# Mutating a helical minibinder against a histidine phosphatase family protein

The starting design is a 65-residue minibinder that lays two helices against its target, a histidine phosphatase family protein. No affinity measurements lie behind this account: structures and outcomes alike are computed predictions.

Target: MMKELLLLRHAKSSWDDPSLADVERPLAPRGRRAAPRMGRELARRGWLPDRVLVSPARRAQQTWRLVAAEIGRMELAPGSGEGLYMAAPEQLLAALQEIPEKAARVLLVGHNPGMEDFASRLAGDGSEEDALERMREKFPTAAVARFAFDGRWDALSFGQARLLDFLKPRDFG

Starting design: SEEEIQLTRLIQSTKTEKRDTERLKREAEERGSEEDKKAVAQSERDLAVINMKIGEAKRALAAAQ

Backbone model:
């Protein structure tokens, strides 16, 4: 069965309060504007997830809530986010391998550099050349990479998926 | 240790923010909009905050040794 994975880098976070623990840093105003814009774009394209994984960081949680509102998925509770906070590519892969087989489209909200490194390593044969070029050039905050693969979540491996699309907030402003 | 983890995360944040800032500067030079200029200025202020926190984290690590 064909499965899809959407990788979303959290939107721009704030450093305005230096006393906050890193995990508690919220979105900056720019990020609060970009996240709903990307949510509307996902809705317009019909890229609606049936399961979501979100880093416990406040900036990732806020990004998800803003996107969820725009795509009409406020009822989706994020799955276990343990191990997603500033995760390395191997940790991201391991989290995806725990997803129930029946999930058809998963959205993961996480962080760089792990996110961009993971996306680079996940992309394999059959990826759209334009999307690869755009993704390799930059993976900015609030960007979305869309992948597809044939197979089971618990067997997902690097190089297996096809990058189909790569969207950035600048594409829409 | 906790101090090492904190320092590592801040260093990663610096690298990420620097790359983001370089991209924003290129975009601002390309378009020249006031929004782009504000984004660059904010990113540069953010880097200053991260660097300050790195200094604090290095001192905490030294004190823990």
């Amino acid at each position: 069965m064909m499965k899809e994975l959407l990788l979303l880098r959290h939107a721009k976070s704030s450093w305005d309060d230096p006393s906050l623990a890193d995990v508690e840093r919220p979105l900056a105003p720019r990020g609060r504007r970009a996240a709903p814009r990307m949510g509307r774009e996902l809705a317009r394209r019909g890229w609606l997830p049936d399961r979501v994984l979100v880093s416990p960081a406040r900036r990732a949680q806020q990004t998800w809530r803003l996107v969820a509102a725009e795509i009409g998925r406020m009822e989706l509770a994020p799955g276990s986010g343990e191990g997603l906070y500033m995760a390395a590519p191997e940790q991201l892969l391991a989290a995806l391998q725990e997803i129930p087989e029946k999930a058809a489209r998963v959205l993961l909200v996480g962080h760089n550099p792990g996110m961009e490194d993971f996306a680079s390593r996940l992309a394999g044969d059959g990826s759209e050349e334009d999307a690869l070029e755009r993704m390799r050039e930059k993976f900015p905050t609030a960007a979305v990479a869309r992948f597809a693969f044939d197979g089971r979540w618990d067997a997902l491996s690097f190089g297996q998926a096809r990058l189909l699309d790569f969207l950035k907030p600048r594409d829409f402003g | 240790s906790e101090e090492e983890i904190q320092l590592t995360r801040l260093i990663q944040s610096t690298k990420t923010e620097k790359r983001d800032t370089e991209r924003l500067k290129r975009e601002a030079e390309e378009r020249g909009s006031e929004e782009d200029k504000k984004a660059v200025a904010q990113s540069e202020r953010d880097l200053a905050v991260i660097n300050m926190k790195i200094g604090e984290a290095k001192r905490a690590l030294a004190a823990a040794q």

Helix 1 supplies the salt bridges along the target's basic surface: binder E17 pairs with target K12, D20 with target R9, and E27 with target K138 and R170, while binder R19 meets the acidic target E116. On helix 2, binder D46, V49, I50 and K53 gather around the loop residue W15 of the target. Each mutant is made from the best design so far and compared with it.

## The W15 loop and the basic surface

According to the prediction, S13N makes the binder no better or worse at holding the target. The asparagine lies against target W15, as the serine does, and adds a hydrogen bond to target D22. That bond may only repay the cost of removing water from the amide, and the starting design stays in place.

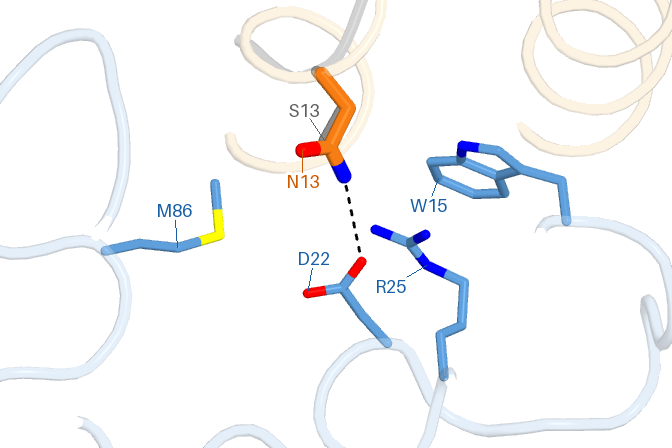
S13N near target W15, D22, R25 and M86, with the old side chain gray, the new one orange and target residues blue. The close-ups each come from a single predicted structure, whose polar contacts are dashed; some don't hold up in repeat predictions, and the text doesn't count them.

As a result of E17I/R23Q, predicted affinity falls sharply. The binder adopts another pose, with I17 against target R65 and Q23 grazing target R58. Position 17 gives up its salt bridge to target K12, and position 23 its packing against target K138 and P140. Either loss could be responsible.

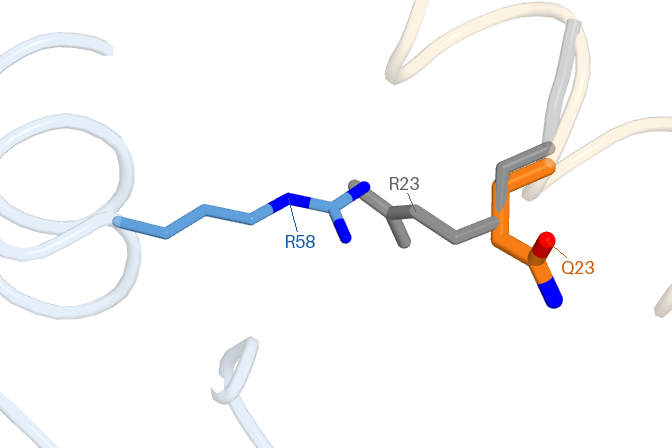
R23Q near target R58, with the old binder overlaid on the new pose.

Given L24I/E30D, the model would expect greatly diminished binding. It cannot place this mutant reliably, although binder L24 only brushes target R30 and binder E30 has no lasting partner. The contacts do not explain this, but both replacements favor a helix less than the originals and might unsettle helix 1.

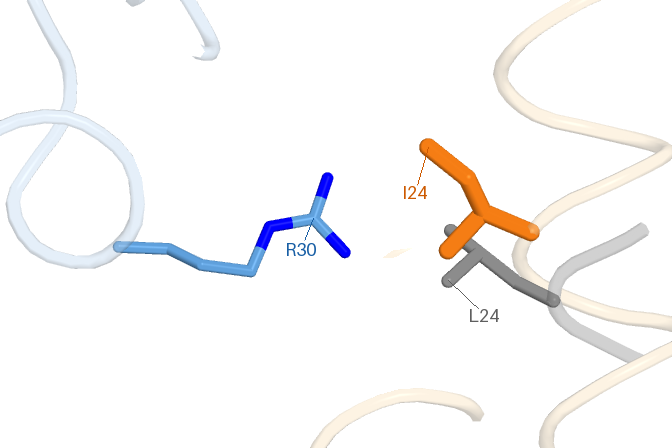
L24I beside target R30, overlaid on the earlier pose.

D46S is predicted to make the binder much worse at holding the target. Serine still touches target W15 and removes a like-charge approach to target D16, but it forfeits the salt bridge to target K12. New contacts with target P18 and L20 do not compensate, suggesting that the carboxylate is worth more than its repulsion costs.

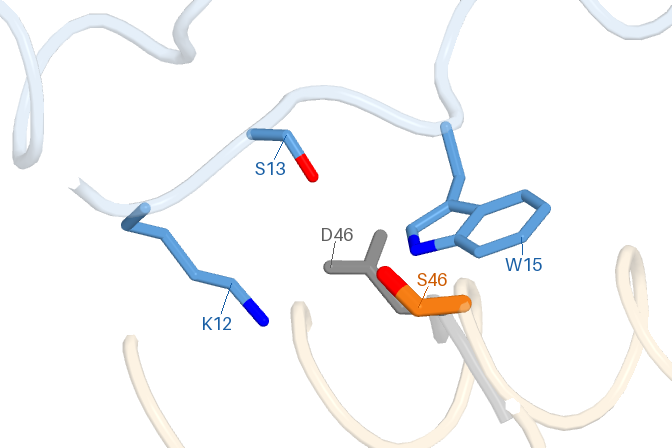
D46S with target K12, S13 and W15.

With E30Y, computed affinity holds. Neither glutamate nor tyrosine makes a persistent contact with the target, so the larger ring apparently has nothing to gain or disturb.

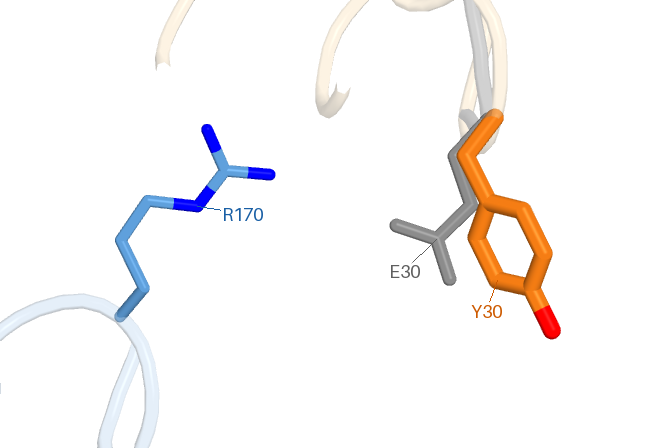
E30Y near target R170.

## Helix 1 along K138, R170 and P113

For E27W/I50T, the model expects far weaker binding. No dependable pose emerges. Tryptophan cannot replace binder E27's salt bridges to target K138 and R170, and threonine offers less nonpolar surface to target W15 than isoleucine does. Both are plausible causes.

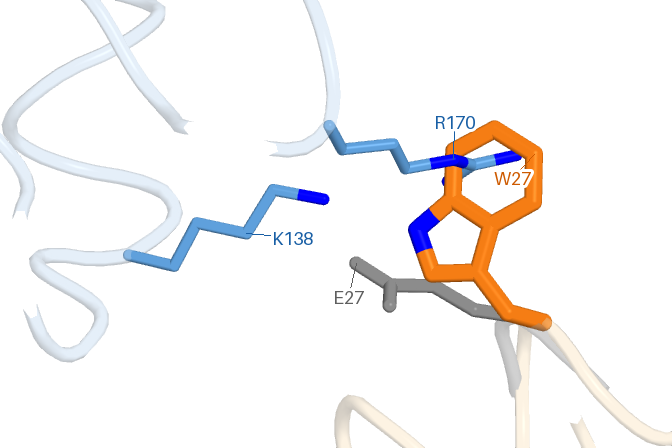
E27W beside target K138 and R170, overlaid on the earlier pose.

According to the prediction, E27D makes the binder better at holding the target. Aspartate keeps both salt bridges, and a backbone hydrogen bond with target R170 appears. Binder R23 also leaves target P140 and pairs with target E116. The shorter acid probably seats this part of the helix more favorably, and the mutant becomes the best design so far.

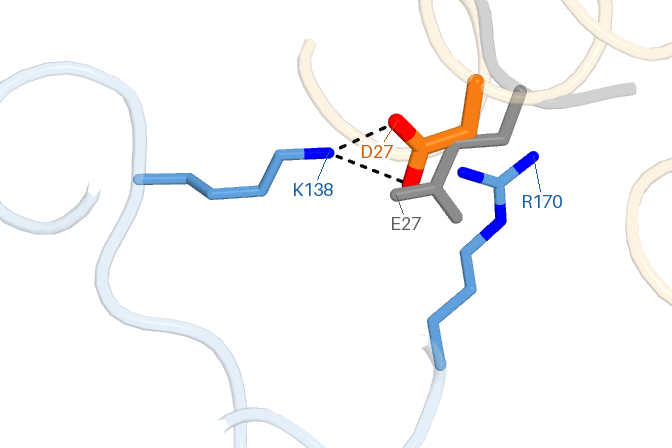
E27D with target K138 and R170.

As a result of D20L/D36E, modelled affinity drops steeply. The complex has no reliable arrangement. Leucine removes binder D20's salt bridge to target R9, while glutamate lengthens the helix 2 acid that pairs with target R170. The lost charge is the likelier culprit, although neither mutation is tested alone.

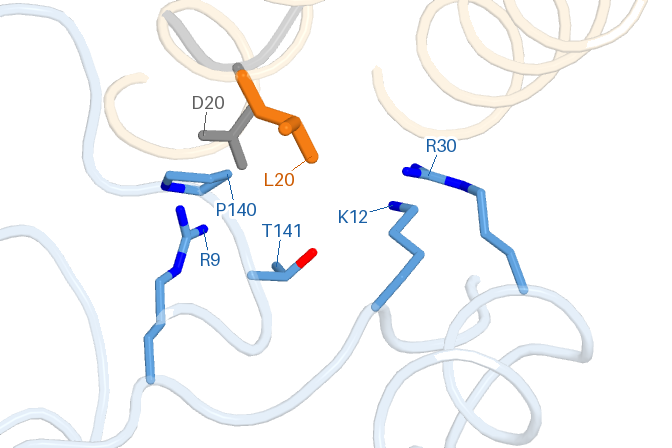
D20L among target R9, K12, R30, P140 and T141, overlaid on the earlier pose.

Given L24V/D27A, the model would expect much poorer binding. Again the binder's position is uncertain. Alanine cannot pair with target K138 or R170, and valine puts a β-branched residue into the helix beside target R30, so either could contribute.

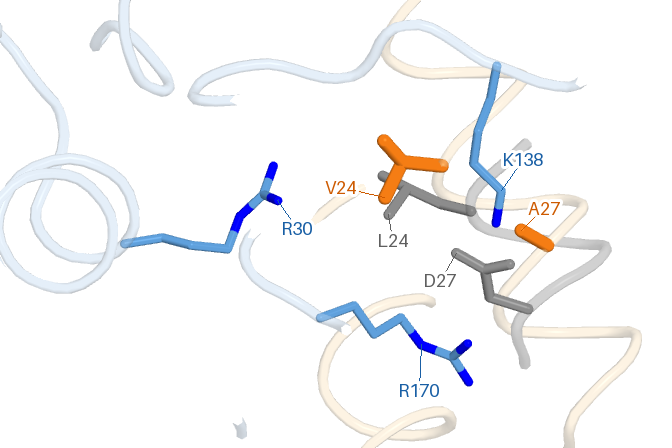
L24V/D27A near target R30, K138 and R170, overlaid on the earlier pose.

T16S, by the prediction, leaves the binder worse at holding the target. Threonine lies only lightly against target R9, N112 and P113, whereas serine forms a hydrogen bond to the first and packs against the second. Other contacts rearrange, and binder Q12 loses target P113. The threonine methyl may help position the helix, but the contacts give no clear explanation.

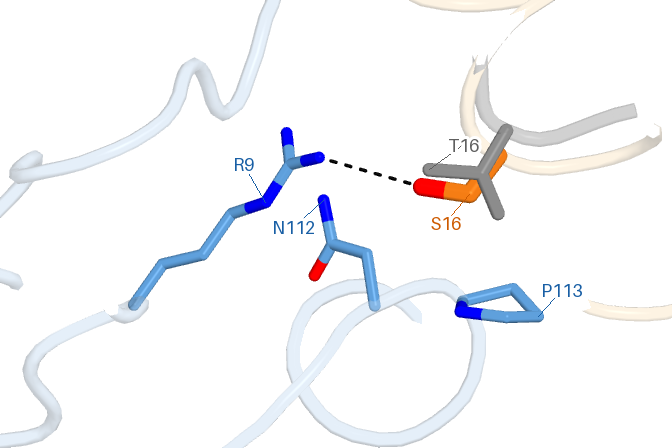
T16S with target R9, N112 and P113.

Following Q12M, predicted affinity is essentially unchanged. Methionine keeps glutamine's contact with target P113 and also reaches target M86. The extra nonpolar contact seems to add little, and the mutation is not retained.

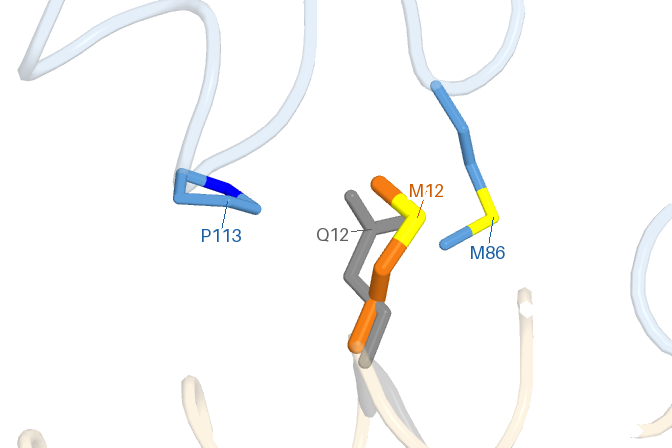
Q12M with target M86 and P113.

With D27S/M52Y, the model would expect severely diminished binding. Serine loses the aspartate's hold on target K138 and R170, and tyrosine does not maintain methionine's faint contact with target P18. The larger loss points to position 27, although its effect is not isolated.

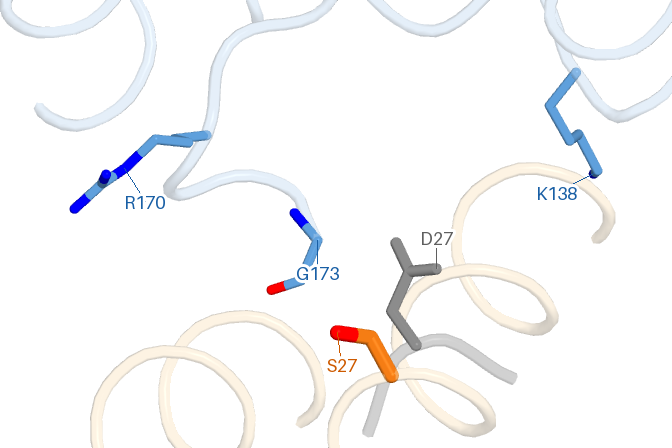
D27S near target K138, R170 and G173.

According to the prediction, T16S/R23E makes the binder much worse at holding the target. Position 23 trades its salt bridge with target E116 for one with target K138, while S16 only skims target R9 and N112. Binder D27 loses K138 and binder D36 loses target R170, despite new salt bridges elsewhere. The drop exceeds that of T16S alone, so the charge reversal appears costly in this setting, perhaps because two acids compete for one lysine.

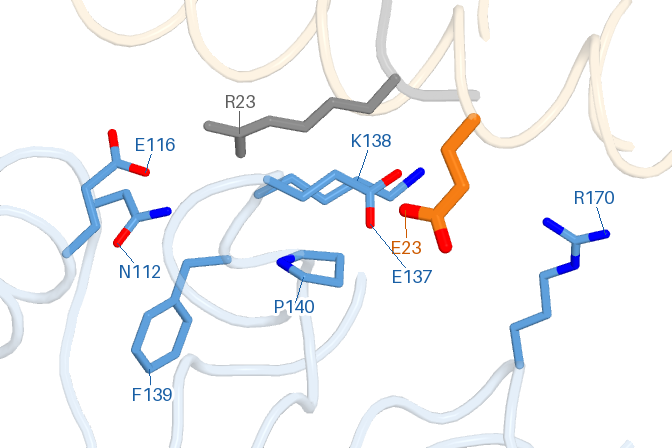
R23E among target N112, E116, K138, P140 and R170.

## Helix 1 between M86 and the basic residues

As a result of L10A/R23E, predicted affinity increases. The pose shifts: binder L10 rests on target W15, but the smaller A10 rests on target M86. E23 again pairs with target K138, replacing an arginine that bridges to target E116 but sits near the like-charged target R9. Binder S13 moves from W15 to M86 and the backbone of target N112, and binder R9 forms a hydrogen bond to target Q91.

In this pose, binder E17 forms salt bridges with target R25 and R59. Trimming the leucine may let the helix settle where E23 is useful, but neither mutation can take sole credit. Both join E27D in the best design so far.

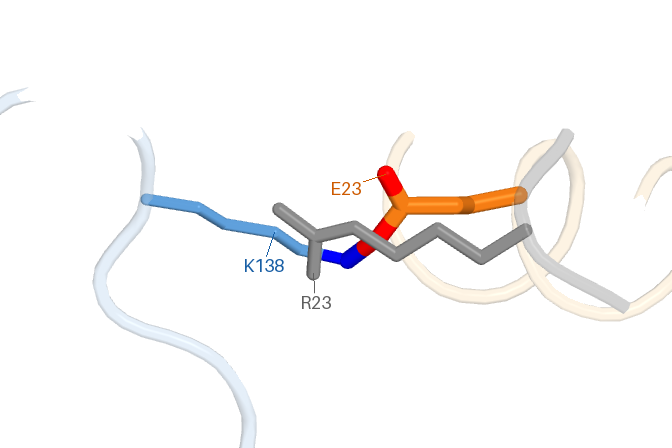
R23E with target K138, the old binder overlaid on the new pose.

Given E17Q, the model would expect far weaker binding. Glutamate touches target W15 and forms a hydrogen bond to target S13 besides pairing with the two arginines; glutamine makes only a hydrogen bond to target K12. The pose shifts, and binder A10 and S13 leave target M86. Because the two side chains are similar in shape, negative charge appears to anchor this arrangement.

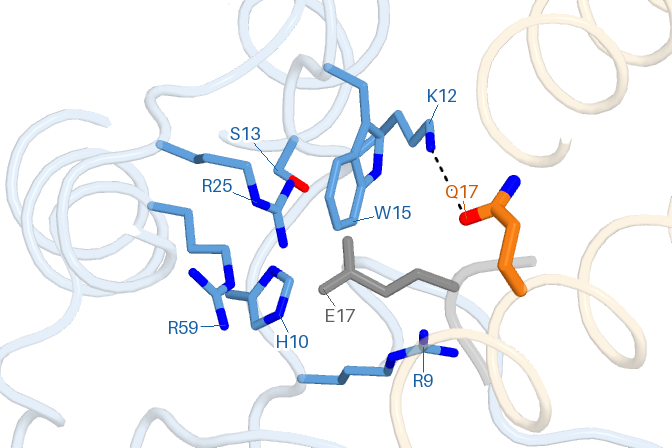
E17Q among target K12, S13, W15, R25 and R59.

Q12F is predicted to make the binder no better or worse at holding the target. The ring lies against target P113 just as glutamine does. As with methionine, a more hydrophobic residue brings no evident benefit, and Q12 stays.

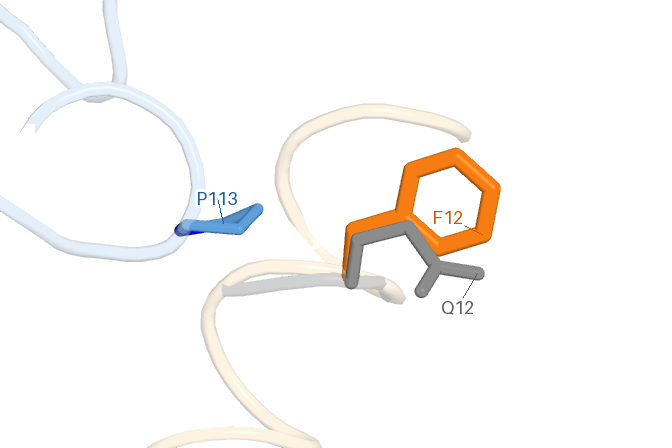
Q12F with target P113.

With E17K, computed affinity decreases drastically. The model finds no trustworthy pose. Lysine would place a positive charge where glutamate engages target R25 and R59, which supports the inference that this site needs an acid.

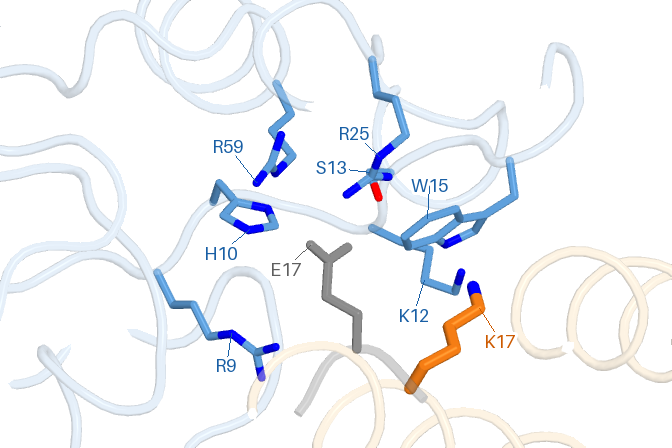
E17K among target K12, S13, W15, R25 and R59, overlaid on the earlier pose.

For T16K, the model expects greatly diminished binding. This mutant also lacks a well-defined placement. In the shifted pose, binder T16 forms a hydrogen bond to target R9 and fits against target N112 and P113. A long cation would probably crowd that space and repel the arginine.

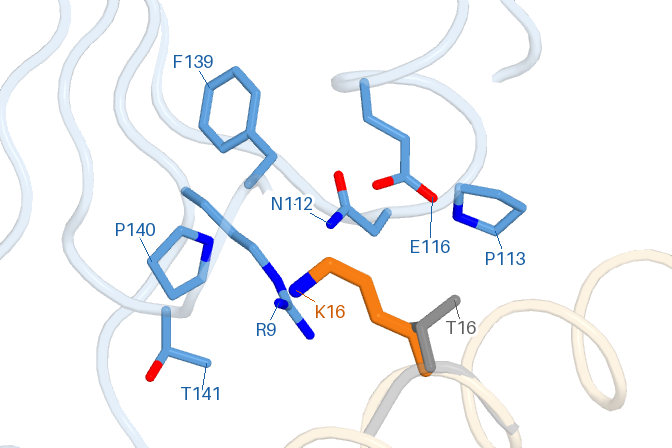
T16K among target R9, N112, P113 and E116, overlaid on the earlier pose.

According to the prediction, S13K makes the binder worse at holding the target. Lysine keeps the contact with target M86 and gains a salt bridge to target D22, but gives up serine's hydrogen bond to the backbone of target N112. Binder T21 also loses its bond to target K12. The compact polar contact seems more valuable than the new ion pair, so S13 stays.

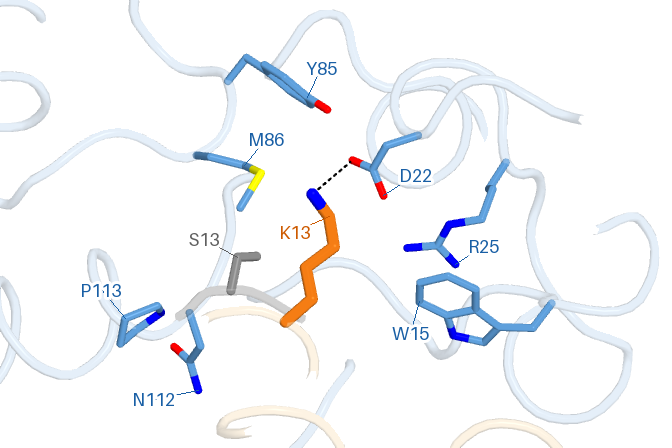
S13K among target W15, D22, M86 and N112.

## What the target favors across the interface

The best design overall carries L10A/R23E/E27D. It is predicted to bind far better than the starting design, and its interface is modelled with confidence.

Final design: SEEEIQLTRAIQSTKTEKRDTEELKRDAEERGSEEDKKAVAQSERDLAVINMKIGEAKRALAAAQ

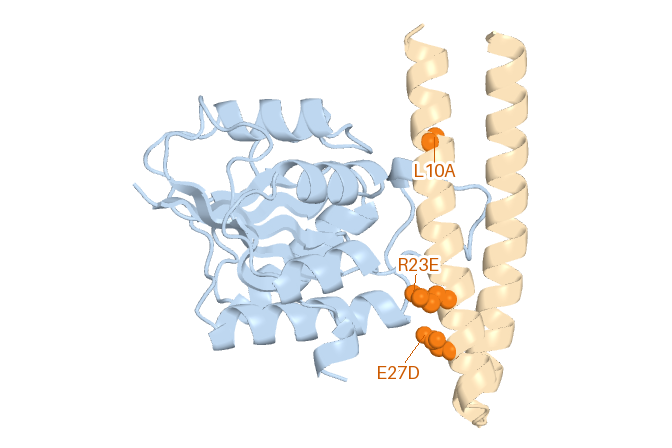
The final complex, with the target pale blue, the binder pale orange and side chains that differ from the start as orange spheres.

The predictions favor a row of acids on binder helix 1: E17 for target R25 and R59, D20 for target R9, E23 for target K138, and D27 for target R170. The evidence is most direct for the charge at position 17 and for aspartate over glutamate at 27, whereas E23 is favored only in company with A10.

Near target M86, N112 and P113, the preferred binder residues are small: A10, S13 and T16. Binder L24 lies against target K12 and R30. On helix 2, V49 and I50 provide nonpolar cover for target W15, beside D46, whose acid is favored over serine. Binder positions 12 and 30 tolerate larger hydrophobic residues without predicted gain.

The predictions argue against neutralizing the acids at 17, 20, 27 and 46, introducing lysine at 13, 16 or 17, and trimming T16 to serine. More tentatively, they also disfavor β-branched residues at 24.